Student: The target is ThiS, a sulfur carrier protein from Thiomicrorhabdus. Its sequence is: MNIIVNQQTLSFEHKVNMPKVIEEGKFIPPYAVLLNDEFLPKSQYQDTWLKENDKVEIVGAIQGG

The starting binder is an antibody Fv: VH: EVQLVQSGAEVKKPGSSVKVSCKASGGSFSRYVISWVRQAPGQGLEWMGGIIPIGGDTNYAQKFQGRVTITADESTSTAYMELSSLRSEDTAVYYCARAASYGPLLDIWGQGTLVTVSS VL: NFMLTQPHSVSESPGKTVTISCTRSSGSIFSNNIYWYQQRPGSAPTTVIYRNTQRPSGVPDRFSGSIDSSSNSASLTISGLKTEDEADYYCQSVDIDTNVIVFGGGTKLTVL

Computed backbone of the complex, before any changes:
């Protein structure tokens, strides 16, 4: 499964939810998430499962590396 | 053109709290990190923490964890920094600054707010 | 966690060149970008160098930035010194593991 995170393609072997995407990108607060251009509240992360070519924007964070 | 305008100087007693405001005008507010940086008289710059106003997520320097609260109001484009349990060593100029969209550069600074803590 | 160490003060005559160092205590100077700010008395800081070497619009080309792996340091170089360059200068980086902004201790530049 491929998803777009801050204009970079990340590949996952399995189904992933939003916390897993954030963990893989090593994003450190403060940040906010936009999924397909819509704000996603933190309370919804756990139940938000990503689809092929979903667009994720992590605003405010400095990405690891 | 974005400008950050801060609230006026304050004189506080030890043990009290102070809340400084930082109003953005002329540009985007909600998707940019607002940082708070202080400078004691004759001393260097010290980062206290920051907030991303959309969603309200924060990060604090370890030194200030538990004493500082940073908030933002998107409807008024205003960020706030509240520092509690004030001591004389908290006497400083407090700046807000907006981070650039592409890194930790603090590219827009408020004018600073002098907070004096004295008995 | 790392620190950025700057000399406390430097001085030089108008027309000359100064270099202000910014030494990283642990980890590589190349790990994170270095930013430089100028602060005149009574004013907020302003950017003179970003991303190690870049000048914002309006900053004279006599300001330059560099990094050096052998000394694990960054440098701000100001050539053709003018009296208006008299200010405090701060380097800055970020600890990417904690997203904490780190400032150097600051350098007072005196132009005699």
């Amino acid at each position: 499964m491929n998803i777009i995170v801050n204009q970079q393609t990340l590949s996952f072997e399995h189904k992933v939810n939003m916390p897993k995407v954030i963990e893989e990108g090593k994003f450190i607060p403060p940040y906010a998430v936009l999924l397909n251009d819509e704000f996603l509240p933190k309370s919804q992360y756990q139940d938000t499962w990503l689809k092929e070519n979903d667009k994720v924007e992590i605003v405010g964070a400095i990405q690891g590396g | 053109e974005v400008q950050l305008v801060q609230s006026g100087a304050e004189v506080k007693k030890p043990g009290s709290s102070v809340k400084v405001s930082c109003k953005a005008s002329g540009g985007s507010f909600s998707r940019y990190v607002i940082s708070w940086v202080r400078q004691a008289p004759g001393q260097g710059l010290e980062w206290m923490g920051g907030i991303i106003p959309i969603g309200g997520d924060t990060n604090y320097a370890q030194k200030f964890q538990g004493r500082v609260t940073i908030t933002a109001d998107e409807s008024t484009s205003t960020a706030y920094m509240e520092l509690s349990s004030l001591r004389s060593e908290d006497t400083a100029v407090y700046y807000c600054a907006r981070a650039a969209s592409y890194g930790p550069l603090l590219d827009i600074w408020g004018q600073g707010t002098l907070v004096t803590v004295s008995s | 966690n790392f620190m950025l160490t700057q000399p406390h003060s430097v001085s030089e005559s108008p027309g000359k060149t100064v270099t202000i160092s910014c030494t990283r205590s642990s980890g590589s100077i190349f790990s994170n970008n270095i930013y430089w700010y100028q602060q005149r008395p009574g004013s907020a800081p302003t950017t003179v160098i970003y991303r190690n070497t870049q000048r914002p619009s309006g900053v004279p080309d006599r300001f330059s930035g560099s990094i050096d792996s052998s000394s694990n340091s960054a440098s701000l170089t100001i050539s053709g010194l003018k009296t208006e360059d008299e200010a405090d200068y701060y380097c800055q980086s970020v600890d990417i593991d904690t997203n904490v902004i780190v400032f150097g201790g600051g350098t007072k530049l005196t132009v005699l």

Where does it sit on ThiS?

Tutor: It covers a largely hydrophobic patch of strands and loops, including Ile28 through Ala32, Phe39 and Val59 through Ile62, with the charged Lys42 and Glu57 alongside. All the structures and outcomes here are model predictions, untested by experiment. Binder residues carry a VH or VL label, and numbering runs sequentially along each chain, not by an antibody scheme.

Student: Let's call the best design so far the parent. VH Pro104, in CDR-H3, rests against target Ile62. What does VH Pro104Phe do?

Tutor: This mutant comes out behind in the prediction. Phenylalanine touches target Ala61 and Ile62, and some contacts form elsewhere, but VH Val33 loses target Pro30 and Gly60, and VH Ile52 also loses Pro30. The larger ring probably shifts how the antibody sits.

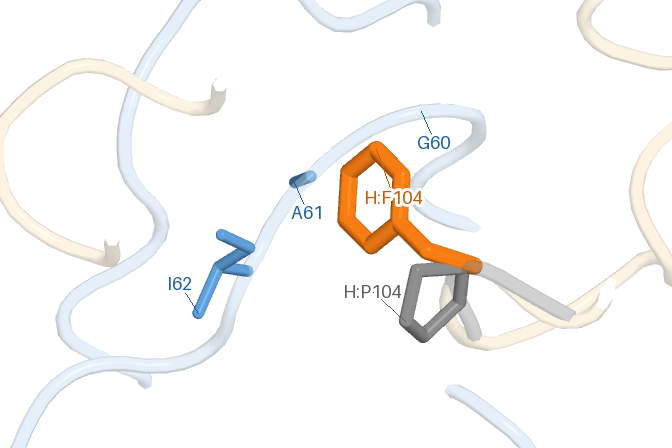
VH Pro104Phe near target Gly60, Ala61 and Ile62, with the old binder overlaid on the new pose, the old side chain gray, the new one orange and target residues blue. Only one of the repeated predictions is pictured each time, with dashes for its possible hydrogen bonds; the text goes by what most predictions agree on, which may be fewer bonds.

Student: VH Gly55, in CDR-H2, only grazes target Phe39. What about VH Gly55Ile?

Tutor: The prediction puts it behind the parent. Its placement is too uncertain to read contacts from, though a branched side chain may crowd the loop or restrict a turn that glycine allows.

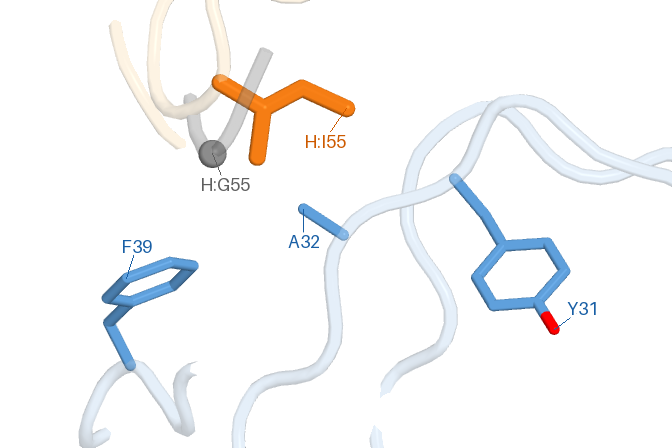
VH Gly55Ile with target Tyr31, Ala32 and Phe39.

Student: Next door, VH Ile54 leans on target Phe39. How does VH Ile54Leu fare?

Tutor: It comes out ahead and becomes the parent. Leucine keeps Phe39 and adds target Ala32, while VH Arg31 takes over from VH Ile52 in touching target Val59. Moving the branch farther from the backbone seems to fit this hydrophobic surface better.

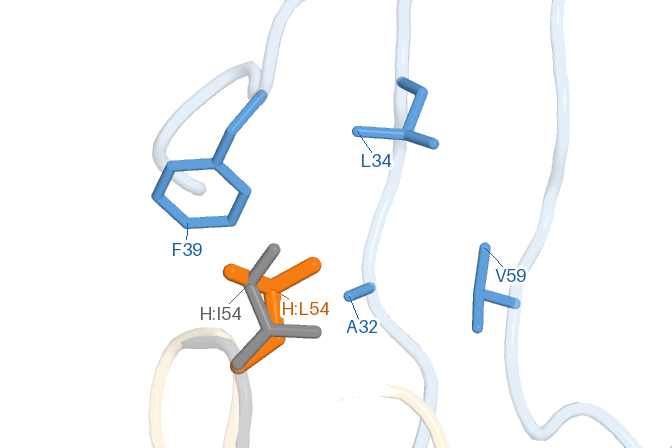
VH Ile54Leu with target Ala32, Leu34, Phe39 and Val59.

Student: With that leucine against target Ala32 and Phe39, what happens with VH Leu54Arg?

Tutor: That mutant falls far behind, so leucine stays. No reliable bound arrangement emerges, but burying a charge against those nonpolar residues would probably be costly.

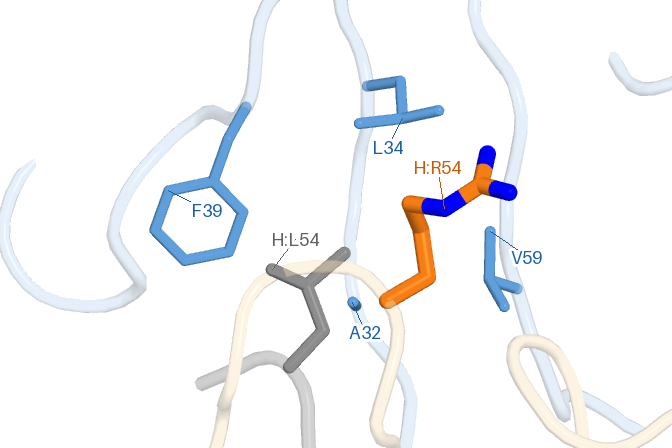
VH Leu54Arg with target Ala32, Leu34, Phe39 and Val59.

Student: In CDR-L3, VL Asn99 touches target Ile28 and hydrogen-bonds to the backbone of Ile28 and Pro29. And VL Asn99His?

Tutor: It comes out ahead in the prediction and is carried forward. Histidine gives up those hydrogen bonds and lies against both residues, while VH Asn59 picks up contact with target Pro29 and a hydrogen bond to its backbone. The ring may fit this loop more snugly, with VH supplying the polar partner.

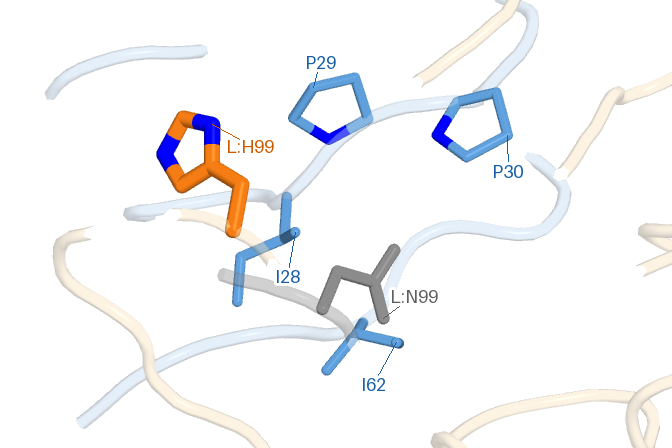
VL Asn99His with target Ile28, Pro29, Pro30 and Ile62.

Student: VH Pro104 still meets target Ile62. How does VH Pro104Gln compare?

Tutor: It lands far behind the parent. Glutamine finds no lasting contact with ThiS, and although other contacts appear, VH Asp57 and VH Asn59 lose their hydrogen bonds to the target backbone. Taken with the phenylalanine mutant, this suggests that compact, rigid proline shapes CDR-H3 so the rest of the interface can settle.

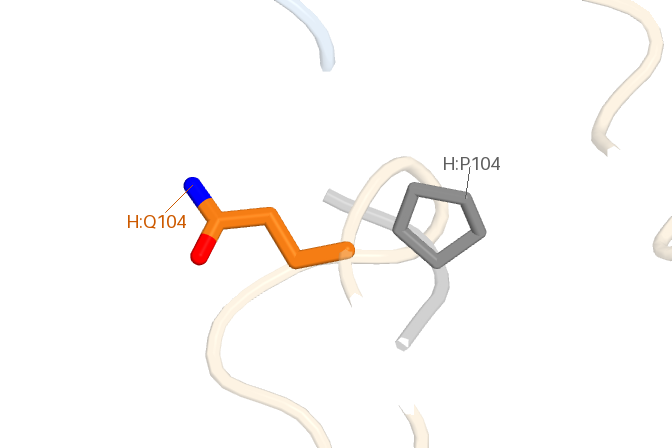
VH Pro104Gln, with the old binder overlaid on the new pose and no target residue near enough to draw.

Student: VH Arg31, in CDR-H1, forms a salt bridge with target Glu57 and touches Val59. What does VH Arg31Met do?

Tutor: The two come out about level, and the parent keeps arginine. Methionine retains the Val59 contact without the salt bridge, so that charge pair probably adds little net benefit.

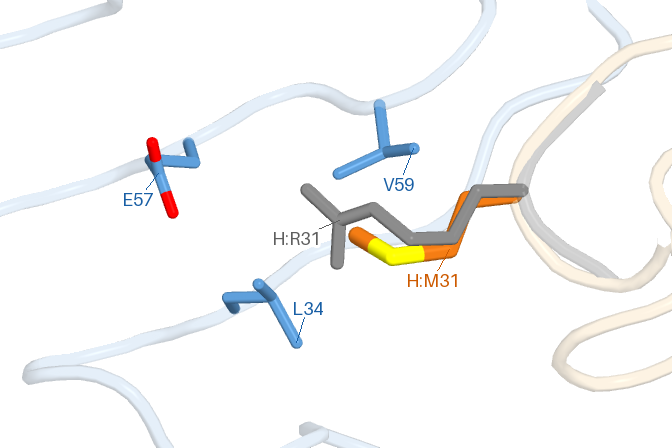
VH Arg31Met with target Leu34, Glu57 and Val59.

Student: VL Val94, in CDR-L3, sits against target Ile62. What about VL Val94Leu?

Tutor: The prediction hardly moves, so valine remains. Leucine touches the same Ile62, and its extra carbon apparently fits without finding anything more to do.

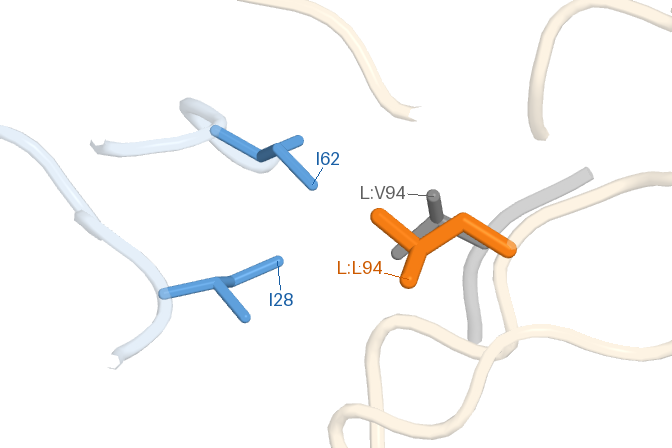
VL Val94Leu with target Ile28 and Ile62.

Student: VH Gly103, in CDR-H3, just brushes target Ala61 and Ile62. How does VH Gly103Asp turn out?

Tutor: This replacement comes out ahead and joins the parent. Aspartate itself only skims Ile62, so its own contacts don't explain the gain. Its neighbor VH Tyr102 now rests on target Val59, which hints at a more favorable loop shape.

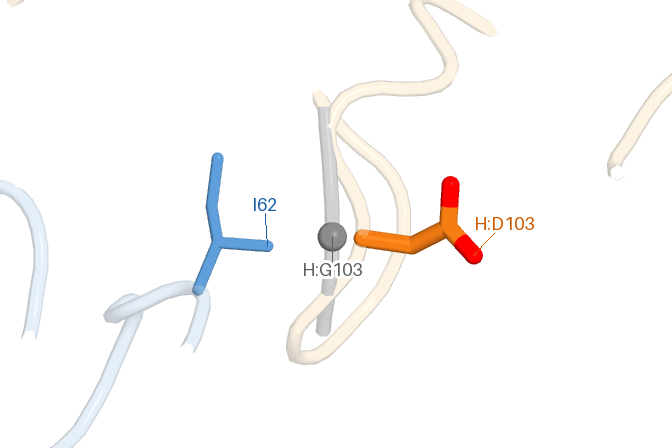
VH Gly103Asp with target Ile62.

Student: In this parent, VL Ile96 of CDR-L3 contacts target Ile28 and Gly64. What of VL Ile96Tyr?

Tutor: It finishes roughly even, and isoleucine is kept. Tyrosine meets the same residues, suggesting there is room for a ring but no particular reward.

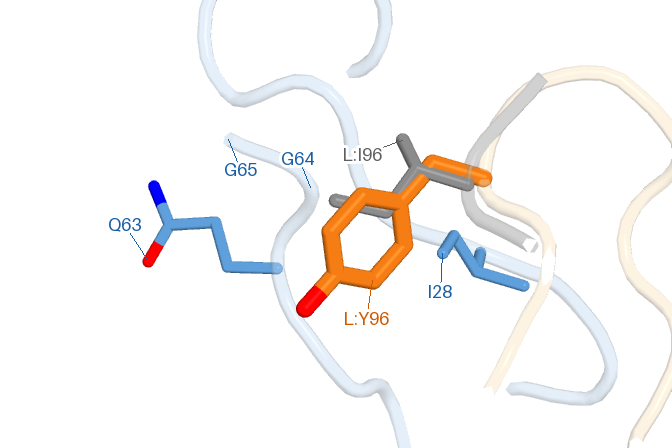
VL Ile96Tyr with target Ile28, Gln63, Gly64 and Gly65.

Student: VH Asp57, in CDR-H2, touches target Pro30, hydrogen-bonds to the Tyr31 backbone and forms a salt bridge with Lys42. What happens with VH Asp57Gly?

Tutor: The mutant comes out behind. Glycine keeps only a faint contact with Pro30, and losing the carboxylate's hydrogen bond and charge pairing is the likely cost.

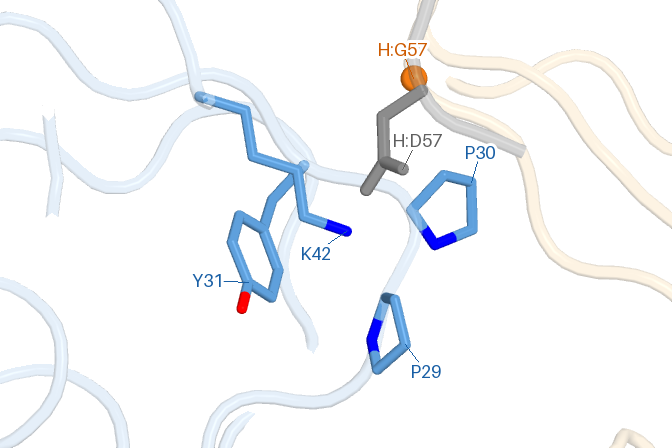
VH Asp57Gly with target Pro29, Pro30, Tyr31 and Lys42.

Student: And VH Asp57Tyr, starting from those same aspartate contacts?

Tutor: That one trails far behind in the prediction. Tyrosine lies against target Pro30, Tyr31 and Ala32 but makes neither polar interaction. Other contacts rearrange too, with VH Val33 losing target Pro30 and Gly60. Its bulk may displace neighboring residues, adding to the loss seen with glycine.

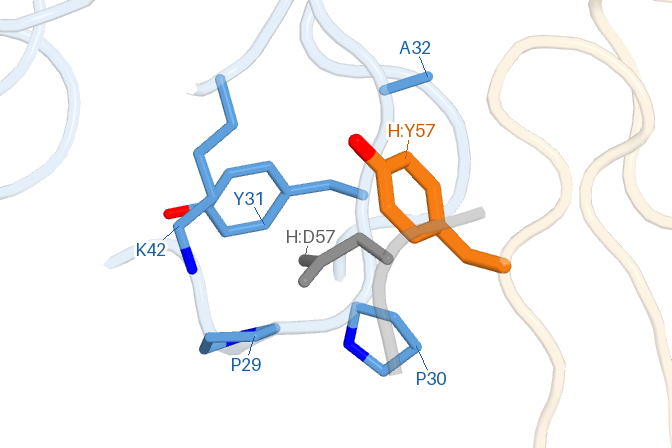
VH Asp57Tyr with target Pro29, Pro30, Tyr31, Ala32 and Lys42.

Student: VH Val33, in CDR-H1, nestles against target Pro30 and Gly60. How does VH Val33Leu do?

Tutor: It comes out far behind. Leucine keeps Pro30 but trades Gly60 for Ile62. VH Asn59 loses its hydrogen bond to target Pro29, and VH Tyr102 leaves target Val59. This space seems tight enough that even one more carbon disturbs the fit.

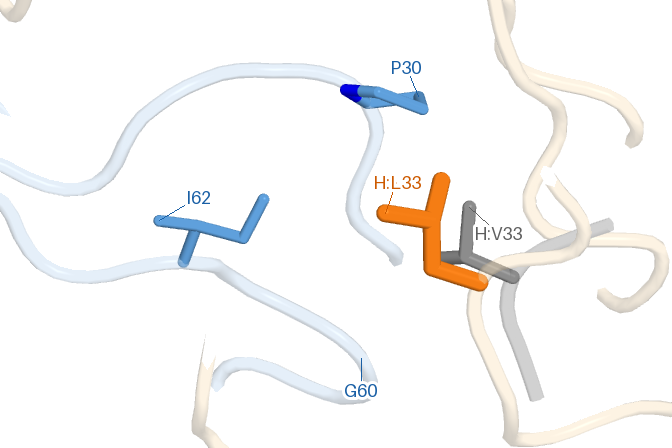
VH Val33Leu with target Pro30, Gly60 and Ile62.

Student: Back at VH Gly55, with its light touch on target Phe39, what does VH Gly55Ser give?

Tutor: The prediction places it behind the parent. Serine contacts target Ala32 and Phe39 and hydrogen-bonds to the Tyr31 backbone, yet VH Asp57 loses its salt bridge with target Lys42. Since isoleucine also fell behind, this loop may need glycine's small size or backbone freedom.

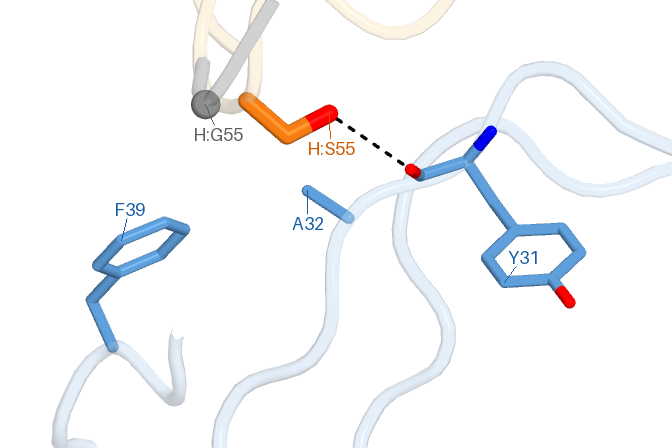
VH Gly55Ser with target Tyr31, Ala32 and Phe39.

Student: VH Leu54 spans target Ala32 and Phe39. What about VH Leu54Val?

Tutor: Valine comes out behind. It touches Phe39 but misses Ala32, as isoleucine did, and VH Tyr102 loses target Val59. Leucine's reach and branching probably let it cover both residues.

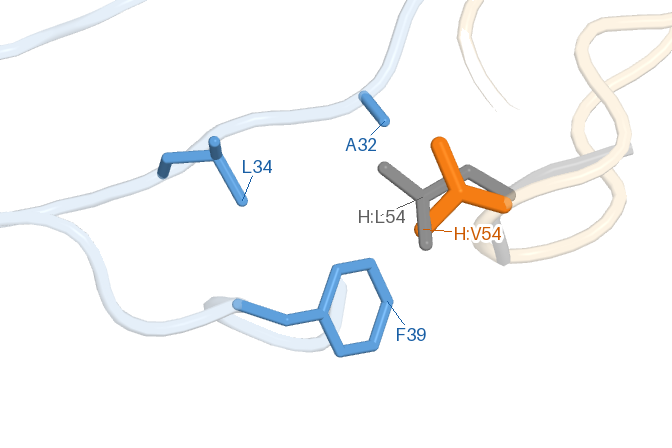
VH Leu54Val with target Ala32, Leu34 and Phe39.

Student: Which design ranks best overall?

Tutor: The one carrying VH Ile54Leu + VH Gly103Asp + VL Asn99His. It comes out far ahead of the starting design in the prediction, with moderate confidence in its modelled interface. Its sequence is: VH: EVQLVQSGAEVKKPGSSVKVSCKASGGSFSRYVISWVRQAPGQGLEWMGGIIPLGGDTNYAQKFQGRVTITADESTSTAYMELSSLRSEDTAVYYCARAASYDPLLDIWGQGTLVTVSS VL: NFMLTQPHSVSESPGKTVTISCTRSSGSIFSNNIYWYQQRPGSAPTTVIYRNTQRPSGVPDRFSGSIDSSSNSASLTISGLKTEDEADYYCQSVDIDTHVIVFGGGTKLTVL

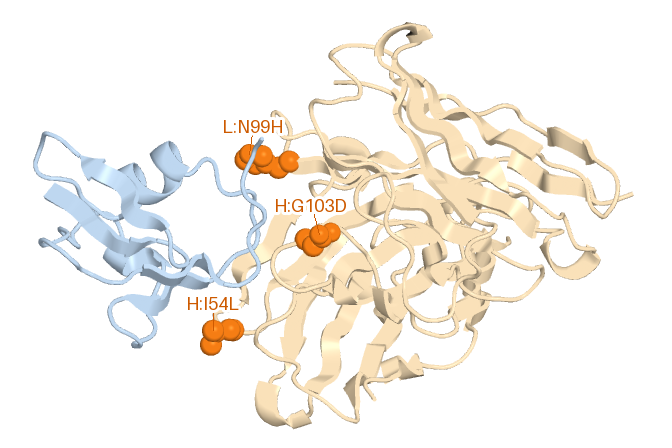
The whole final complex, with ThiS pale blue, the binder pale orange and the side chains changed by VH Ile54Leu + VH Gly103Asp + VL Asn99His as orange spheres.

Student: So what does this target want from a binder?

Tutor: The predictions favor closely sized nonpolar side chains: leucine at VH 54 for target Ala32 and Phe39, valine at VH 33 for Pro30 and Gly60, and proline at VH 104 for Ile62. They also favor aspartate at VH 57, engaging the target's Tyr31 backbone and Lys42, and histidine at VL 99, against Ile28 and Pro29. Glycine at VH 55 and aspartate at VH 103 are preferred, perhaps for loop shape. VH Ile52, VH Asn59 and VH Tyr102 contact the target too, but no mutant probes them directly.

VH 31, VL 94 and VL 96 each tolerate the alternative tried. The predictions argue against extra bulk at VH 33, a charged or shorter side chain at VH 54, adding a side chain at VH 55, and giving up VH Asp57 or VH Pro104. A new contact seems to help only when the interactions around it largely hold.